Minibinder variants against a HicB family antitoxin

The target is a toxin-antitoxin system HicB family antitoxin from Bacillota.

Target sequence: MSEQDFDGLMRLPYRIELYPDEDGGFVATIPDLPGCVTQAETKEAALTLIEDAKAAWISTAIEQAVTIPTPGAHAGSYSGKLNVRLPKSLHRALAIRAEEEGVSLNHLIVYKLTQTVEDWNPGRPMTKPKSRSVSPRRRRARD

Starting binder sequence: MDFERYLEEQGRRGRQILRELLRWLEKARPYMSRRAVRILEEQIAEVAQQGNYGGILAVMLPFLKKLLARLRRERARQ

Here is the predicted structure of the unmutated complex.
Amino acid sequence: MSEQDFDGLMRLPYRIELYPDEDGGFVATIPDLPGCVTQAETKEAALTLIEDAKAAWISTAIEQAVTIPTPGAHAGSYSGKLNVRLPKSLHRALAIRAEEEGVSLNHLIVYKLTQTVEDWNPGRPMTKPKSRSVSPRRRRARD
Amino acid sequence: MDFERYLEEQGRRGRQILRELLRWLEKARPYMSRRAVRILEEQIAEVAQQGNYGGILAVMLPFLKKLLARLRRERARQ
């Protein structure tokens, strides 16, 4: 990755959280960069060290070719967008089913995930799906 | 079948890195404040809930090893 990527990432508005420690001293962390944590005896030292830790974390992520989280990824808000990698066979099965149902691939995925989340209501036992009982002809009854 | 095998392989890699990170944390604990340990434990748990957490854990581990090395040098100078 170029040096511009490092400099650009260092300028992003990652928030810093600072906490007093029960045993004295301070802990600083950047919550959007997991593991970016440091400690020092004073607030000023902790804030200086966390900037160095940010640089080290980002450098390590670049060395490992890992996607670096953007600020606000953990800010308690959810955009509704995410990226997943699927096995080729699952991707194909979802695409075929979406075509059969007359909906977009995105629509089918959202629909199935919503069903799964609704089945995980607090206090409700998880229901095991029955093996191979699917029948596309059930939809024909609405013609 | 391929999908289940894929999930098992991703889980195995992630579990190996996670196990190494937790082992590191036990070695680091005497050099870290209790709040710093608590924060790391929470962050590790949050990352581990992601579907493909191995990449982020792979960044955390070498960075944290450098942190421990610093804390040990600071202890030795006291």
């Amino acid at each position: 990755m170029s040096e511009q990527d490092f400099d650009g990432l260092m300028r992003l508005p990652y928030r810093i959280e600072l906490y007093p420690d029960e045993d004295g001293g301070f802990v600083a962390t950047i919550p959007d960069l997991p593991g970016c944590v440091t400690q020092a005896e004073t607030k000023e030292a902790a804030l200086t060290l966390i900037e160095d830790a940010k640089a080290a974390w980002i450098s390590t992520a670049i060395e490992q070719a890992v996607t670096i989280p953007t600020p606000g990824a953990h800010a308690g808000s959810y955009s509704g967008k995410l990226n997943v990698r699927l096995p080729k066979s699952l991707h194909r099965a979802l695409a075929i089913r979406a075509e059969e149902e007359g909906v977009s691939l995105n629509h089918l995925i959202v629909y199935k995930l919503t069903q799964t989340v609704e089945d995980w209501n607090p206090g409700r036992p998880m229901t095991k799906p029955k093996s191979r009982s699917v029948s596309p002809r059930r939809r024909r009854a609405r013609d | 079948m391929d999908f289940e095998r894929y999930l098992e392989e991703q889980g195995r890699r992630g579990r190996q890195i996670l196990r190494e990170l937790l082992r590191w944390l036990e070695k680091a604990r005497p050099y870290m404040s209790r709040r710093a340990v608590r924060i790391l434990e929470e962050q590790i748990a949050e990352v581990a809930q992601q579907g493909n957490y191995g990449g982020i854990l792979a960044v955390m581990l070498p960075f944290l090893k450098k942190l421990l090395a610093r804390l040990r040098r600071e202890r030795a100078r006291q």

All structures and binding outcomes here are computational predictions, and none has been measured.

1. F3L+Q43R+F63Y+L64K. Binder Q43 hydrogen-bonds to target T29 and the G35 backbone, and F63 rests against target G35, C36, A53, A56 and W57. L64 grazes target G35, while F3 has no stable contact. Predicted affinity falls sharply. The binder shifts, R43 bonds to the target P31 backbone instead, and Y63 loses target C36 and A53. Added polarity beside a hydrophobic patch may compound the lost bonds.

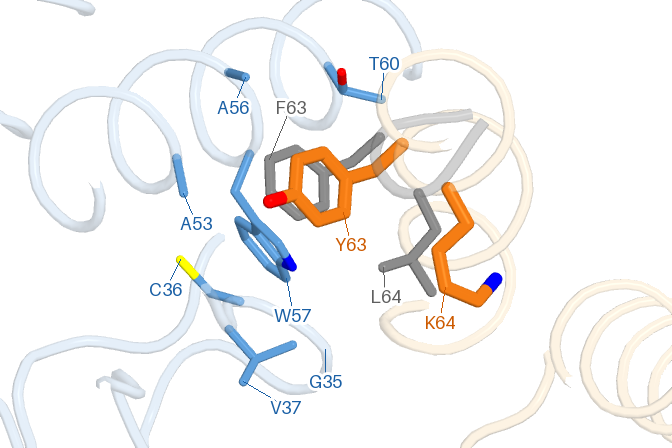
F63Y and L64K near target G35, A56 and W57, with old side chains gray, new ones orange and target residues blue. The close-ups each come from a single predicted structure, whose polar contacts are dashed; the discussion ignores those that don't recur across predictions.

2. F3P+M32L+R35K+M60F. Binder R35 lies on target Y19 and bonds with P20 and D21, M60 covers target P34 and G35, M32 brushes target Q39, and F3 is free. Predicted affinity is higher, and this becomes the working design. In a shifted pose, K35 gives up target P20 but adds V27, and F60 keeps the methionine's partners. A flat ring may suit that proline-glycine surface, though no replacement is tested alone.

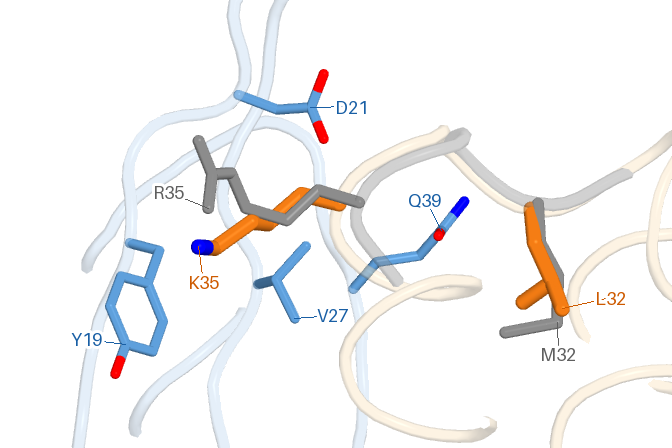
R35K and M32L with target Y19, D21, V27 and Q39.

3. E4D+Y31N+A36I+F60Y. Binder A36 touches target V27, F60 covers target P34 and G35, and Y31 bonds through its backbone to target Q39. E4 has no lasting partner. The variant is far less likely to bind, by the model. D4 gains a salt bridge to target R97, I36 spreads onto target V37, T38 and Q39, and Y60 bonds to the target G35 backbone. However, binder Q43 loses target T29 and V47 loses target P34, so the added bulk may disturb helix 2.

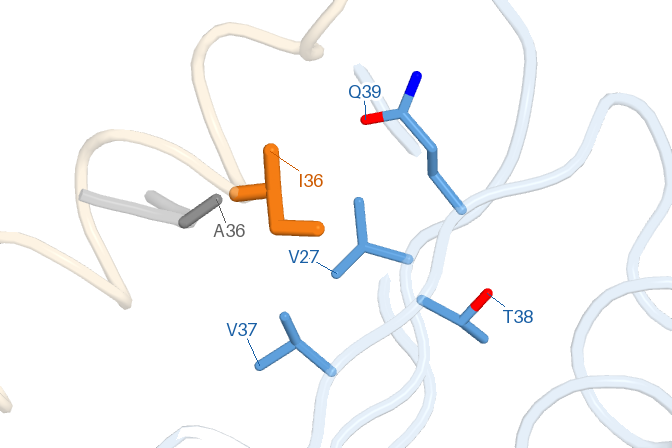
A36I among target V27, V37, T38 and Q39.

4. L7W+F60Y+R70S+L71V. In binder helix 3, R70 bonds to target T38 and the Q39 backbone and leans on L49, L71 meets target Q39, and F60 covers target P34 and G35. L7 makes no stable contact. Predicted affinity is much lower. W7 reaches target V103, H107 and Y111, but S70 and V71 lose their partners, probably because they are too short.

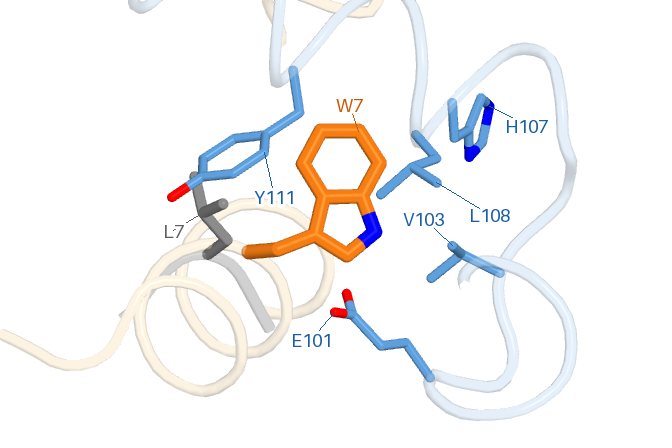
L7W beside target V103, H107 and Y111.

5. L7Q+A48N+G55Y+L71H. Binder G55 grazes target V66 and L71 meets target Q39, while L7 and A48 are unengaged. The set is predicted to impair binding severely. H71 keeps its partner, and Y55 contacts target W57, V66 and P69 and bonds to the T67 backbone. The binder moves and its I56 leaves target P34 and P69, suggesting that the new ring displaces its neighbor.

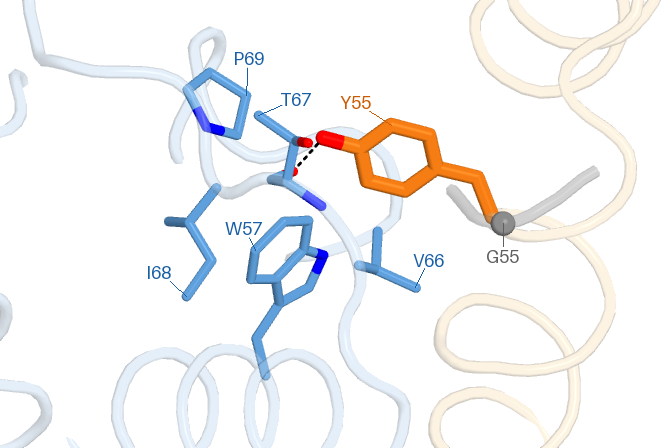
G55Y with target W57, V66, T67 and P69.

6. A36I+I39F+V47M+L71Q. Along binder helix 2, A36 touches target V27, I39 target Y19 and T29, and V47 target P34. L71 meets target Q39. Predicted affinity drops steeply. I36 broadens its contacts and Q71 bonds to target Q39, but F39 holds only target V37, M47 disengages, and Q43 loses target T29. Larger side chains appear to fit poorly against the target's strands.

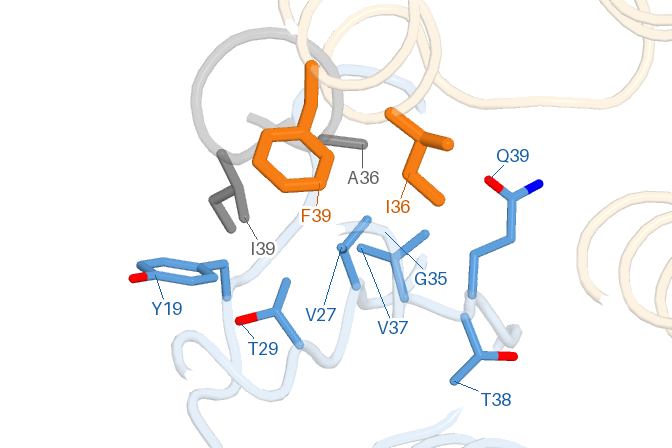
A36I and I39F facing target Y19, V27, T29 and V37.

7. A36V+I39V+A48P+G55E. Binder A36 sits on target V27, I39 on target Y19 and T29, and G55 at the edge of target V66. A48 is free. By the model, binding becomes much less likely. V36 adds target V37 and Q39, and E55 rests on target V66, but V39 loses target Y19, Q43 loses target T29 and V47 loses target P34. Proline may distort helix 2, and enlarging position 36 is again suspect.

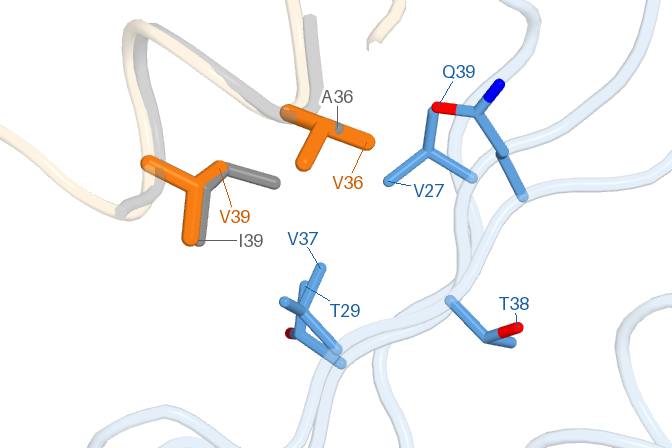
A36V and I39V near target V27, T29 and V37.

8. V59A+F63K+L67V+L71F. Binder V59 nestles among target W57, T60, A61 and V66, and F63 lies on target A56, W57 and T60. L67 skims target V37 to Q39, and L71 meets Q39. Predicted affinity is far lower. F71 widens its contacts, but A59 barely reaches the target, K63 keeps only target T60, and R70 loses its hydrogen bonds. Stripping hydrophobic cover from target W57 is a likely cost.

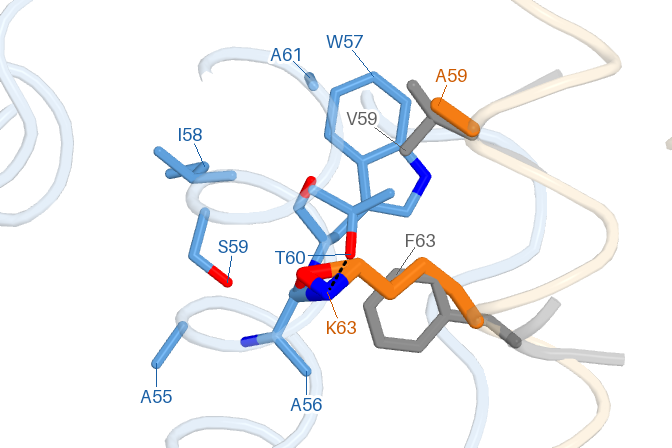
F63K and V59A beside target A56, W57, T60 and A61.

9. L32I+L40M+A48G+F60Y. Binder L32 brushes target Q39, L40 rests on target V37, F60 covers target P34 and G35, and A48 has no partner. Predicted affinity falls a long way. The replaced positions keep their contacts, yet binder I39 and Q43 both lose target T29. Glycine may loosen helix 2, or the tyrosine hydroxyl may nudge it, but the contacts do not settle which.

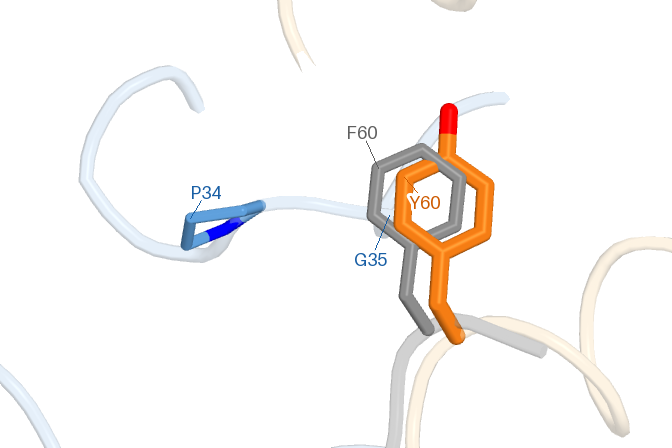
F60Y against target P34 and G35.

10. L32Q+L40F+Y53M+L71Y. Binder L40 rests on target V37, L71 meets target Q39, L32 brushes that same glutamine, and Y53 is unengaged. These replacements are predicted to impair binding greatly. Q32 settles against target Q39, but F40 trades target V37 for G35, Y71 disengages, and R70 loses its hydrogen bonds. The two rings may be too large to preserve the original pose.

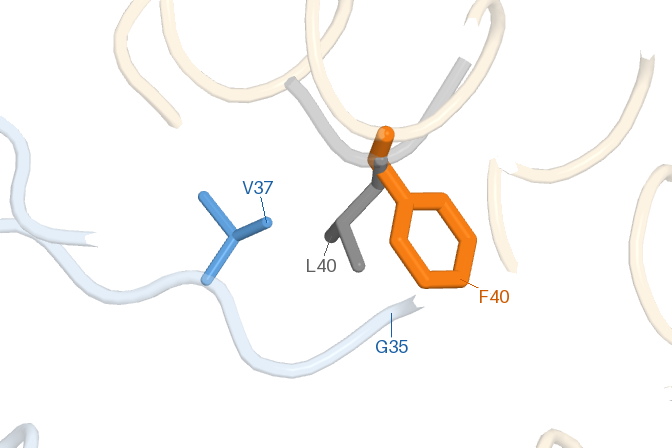
L40F with target G35 and V37.

11. L32I+Y53F+V59L+F60Y. Binder V59 contacts target W57, T60, A61 and V66, F60 covers target P34 and G35, L32 grazes target Q39, and Y53 is free. Predicted affinity is again much lower. L59 loses target V66, and binder I39 and Q43 lose target T29. F60Y has now accompanied four large losses, which suggests an unwelcome hydroxyl, although it never appears alone.

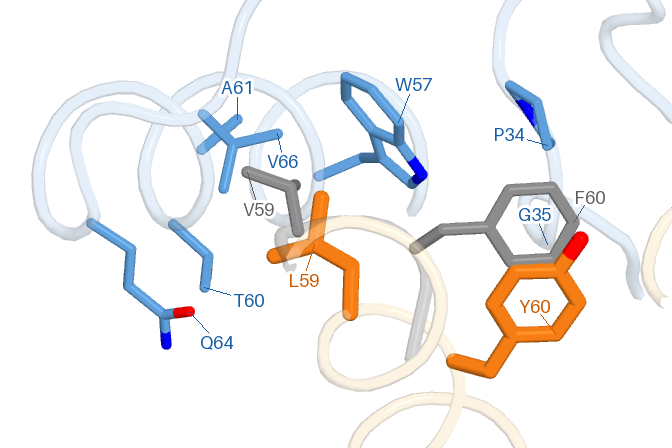
V59L and F60Y near target P34, G35, W57 and V66.

12. L32D+S33E+A48E+Y53M. In the binder's first interhelical loop, S33 hydrogen-bonds to target D21 and, through its backbone, to Q39, which L32 brushes. A48 and Y53 make no stable contact. The model makes this variant far less likely to bind. It yields no reliable complex, so new contacts cannot be assigned. Repulsion between the acidic loop and target D21 is plausible.

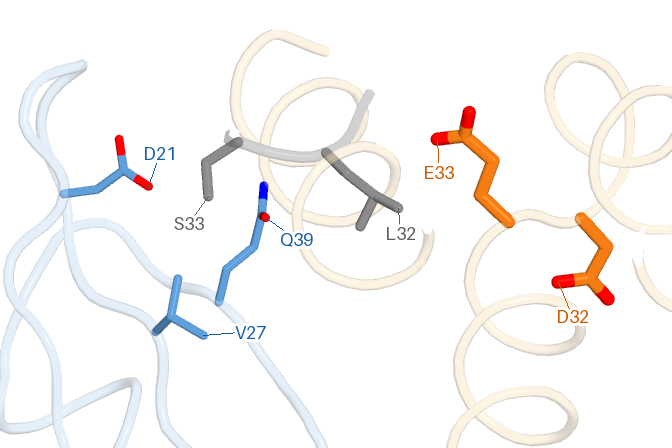
S33E and L32D laid onto the working design's pose, near target D21, V27 and Q39.

13. D2A+L32I+K35H+A58L. Binder K35 lies on target Y19 and V27, with a backbone bond to D21. L32 and A58 graze target Q39 and Q64 respectively, and D2 is free. Predicted affinity falls. I32 sits more firmly on target Q39, but H35 keeps only target Y19, and I39 and Q43 lose target T29. Histidine may lack the reach and flexibility of lysine.

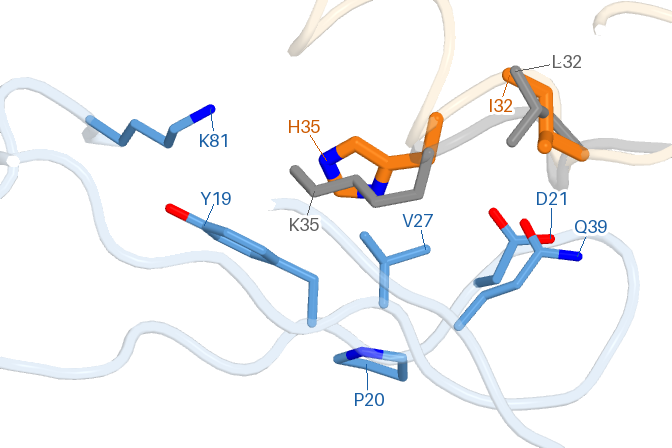
K35H and L32I with target Y19, D21, V27 and Q39.

14. S33N+K35V+F60T+R70L. Binder S33 and K35 both bond to target D21, F60 covers target P34 and G35, and R70 bonds to target T38 and Q39. Predicted affinity is lower. V35 retains its partners and T60 bonds to the target P34 backbone, but N33 loses the hydrogen bond to target D21 and L70 disengages. Losing these polar anchors probably outweighs the gains.

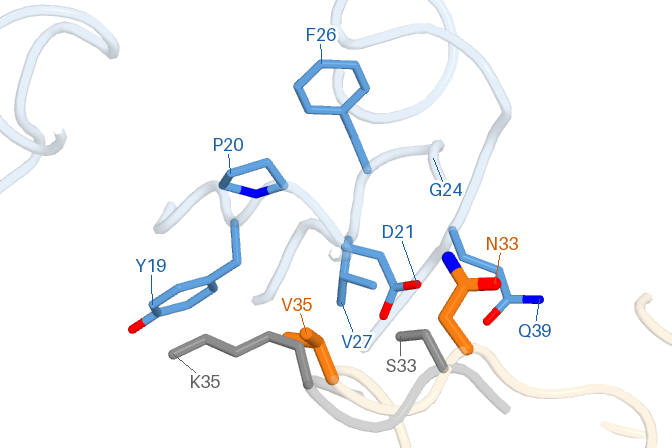
S33N and K35V beside target Y19, D21, V27 and Q39.

15. Q50R+G51Y+F63M+K66R. Binder F63 lies on target A56, W57 and T60, whereas loop residues Q50 and G51 and helix 3 residue K66 have no lasting partners. The set is predicted to improve binding and becomes the working design. In a shifted pose, R50 bonds to target H74, Y51 reaches target T114, and R66 touches target A56. M63 contacts target A53, A56 and W57. The wider interface and a flexible, still hydrophobic side chain at 63 may both help.

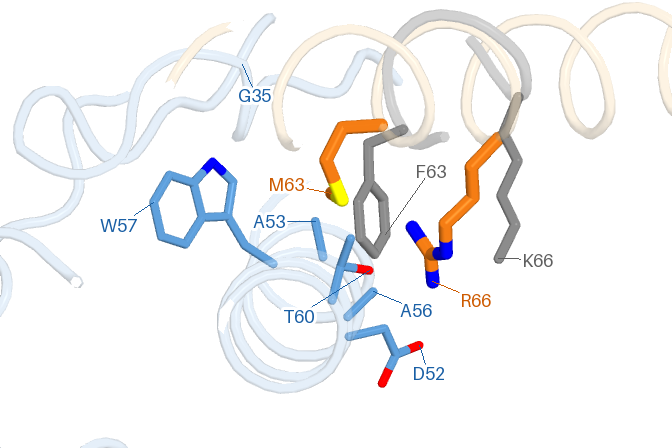
F63M and K66R against target A53, A56 and W57.

16. L32Y+K35L+Y51F+N52K. Binder K35 lies across target Y19, D21 and V27, Y51 touches target T114, L32 grazes target Q39, and N52 is free. Predicted affinity falls markedly. L35 loses target Y19 and the backbone bond to D21, F51 disengages, and I39 leaves target V27 and T29. Removing a positive charge near target D21 may contribute, as may weakening the loop's hold.

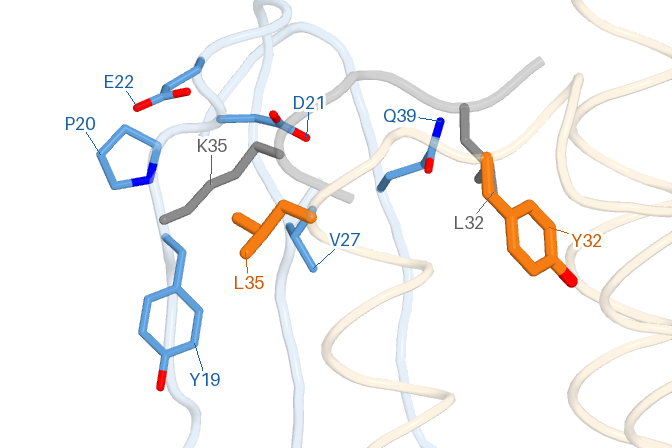
K35L and L32Y near target Y19, D21, V27 and Q39.

The best design is variant 15, which carries F3P+M32L+R35K+M60F and Q50R+G51Y+F63M+K66R. Its predicted affinity is much higher than the starting binder's, and its interface is modelled with confidence.

Final binder sequence: MDPERYLEEQGRRGRQILRELLRWLEKARPYLSRKAVRILEEQIAEVAQRYNYGGILAVFLPMLKRLLARLRRERARQ

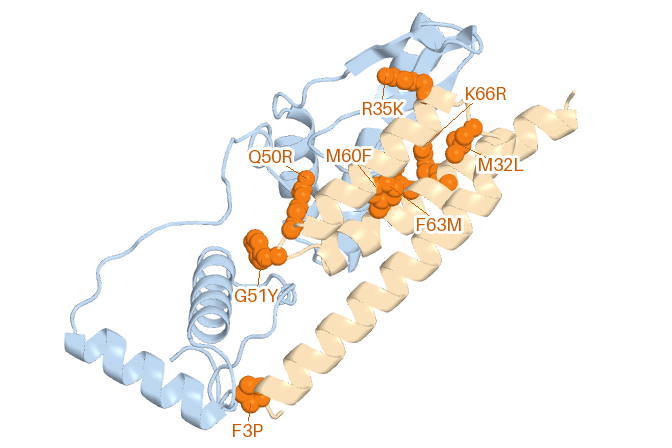
The whole final complex, with the target pale blue, the binder pale orange and side chains that differ from the start as orange spheres.

Because replacements come in groups, each positional preference is an inference. Against the target's strands, the predictions favor a small binder A36 on target V27, with aliphatic I39 and L40 on target Y19, T29 and V37. They favor nonpolar F60 over target P34 and G35, with V47 and I56 also on P34, and hydrophobic V59 and M63 around target W57.

The favored polar contacts are binder S33 and K35 at target D21, R34 and R38 at target D23 and E22, Q43 at target T29, and R70 at target T38 and Q39, supported by L71. Binder R50 and Y51 extend the interface to target H74 and T114.

The predictions disfavor acidic residues at binder positions 32 and 33, bulk at 36, tyrosine at 60, lysine or tyrosine at 63, and shorter side chains at 70. New contacts tend not to compensate when established ones are lost, especially those to target T29.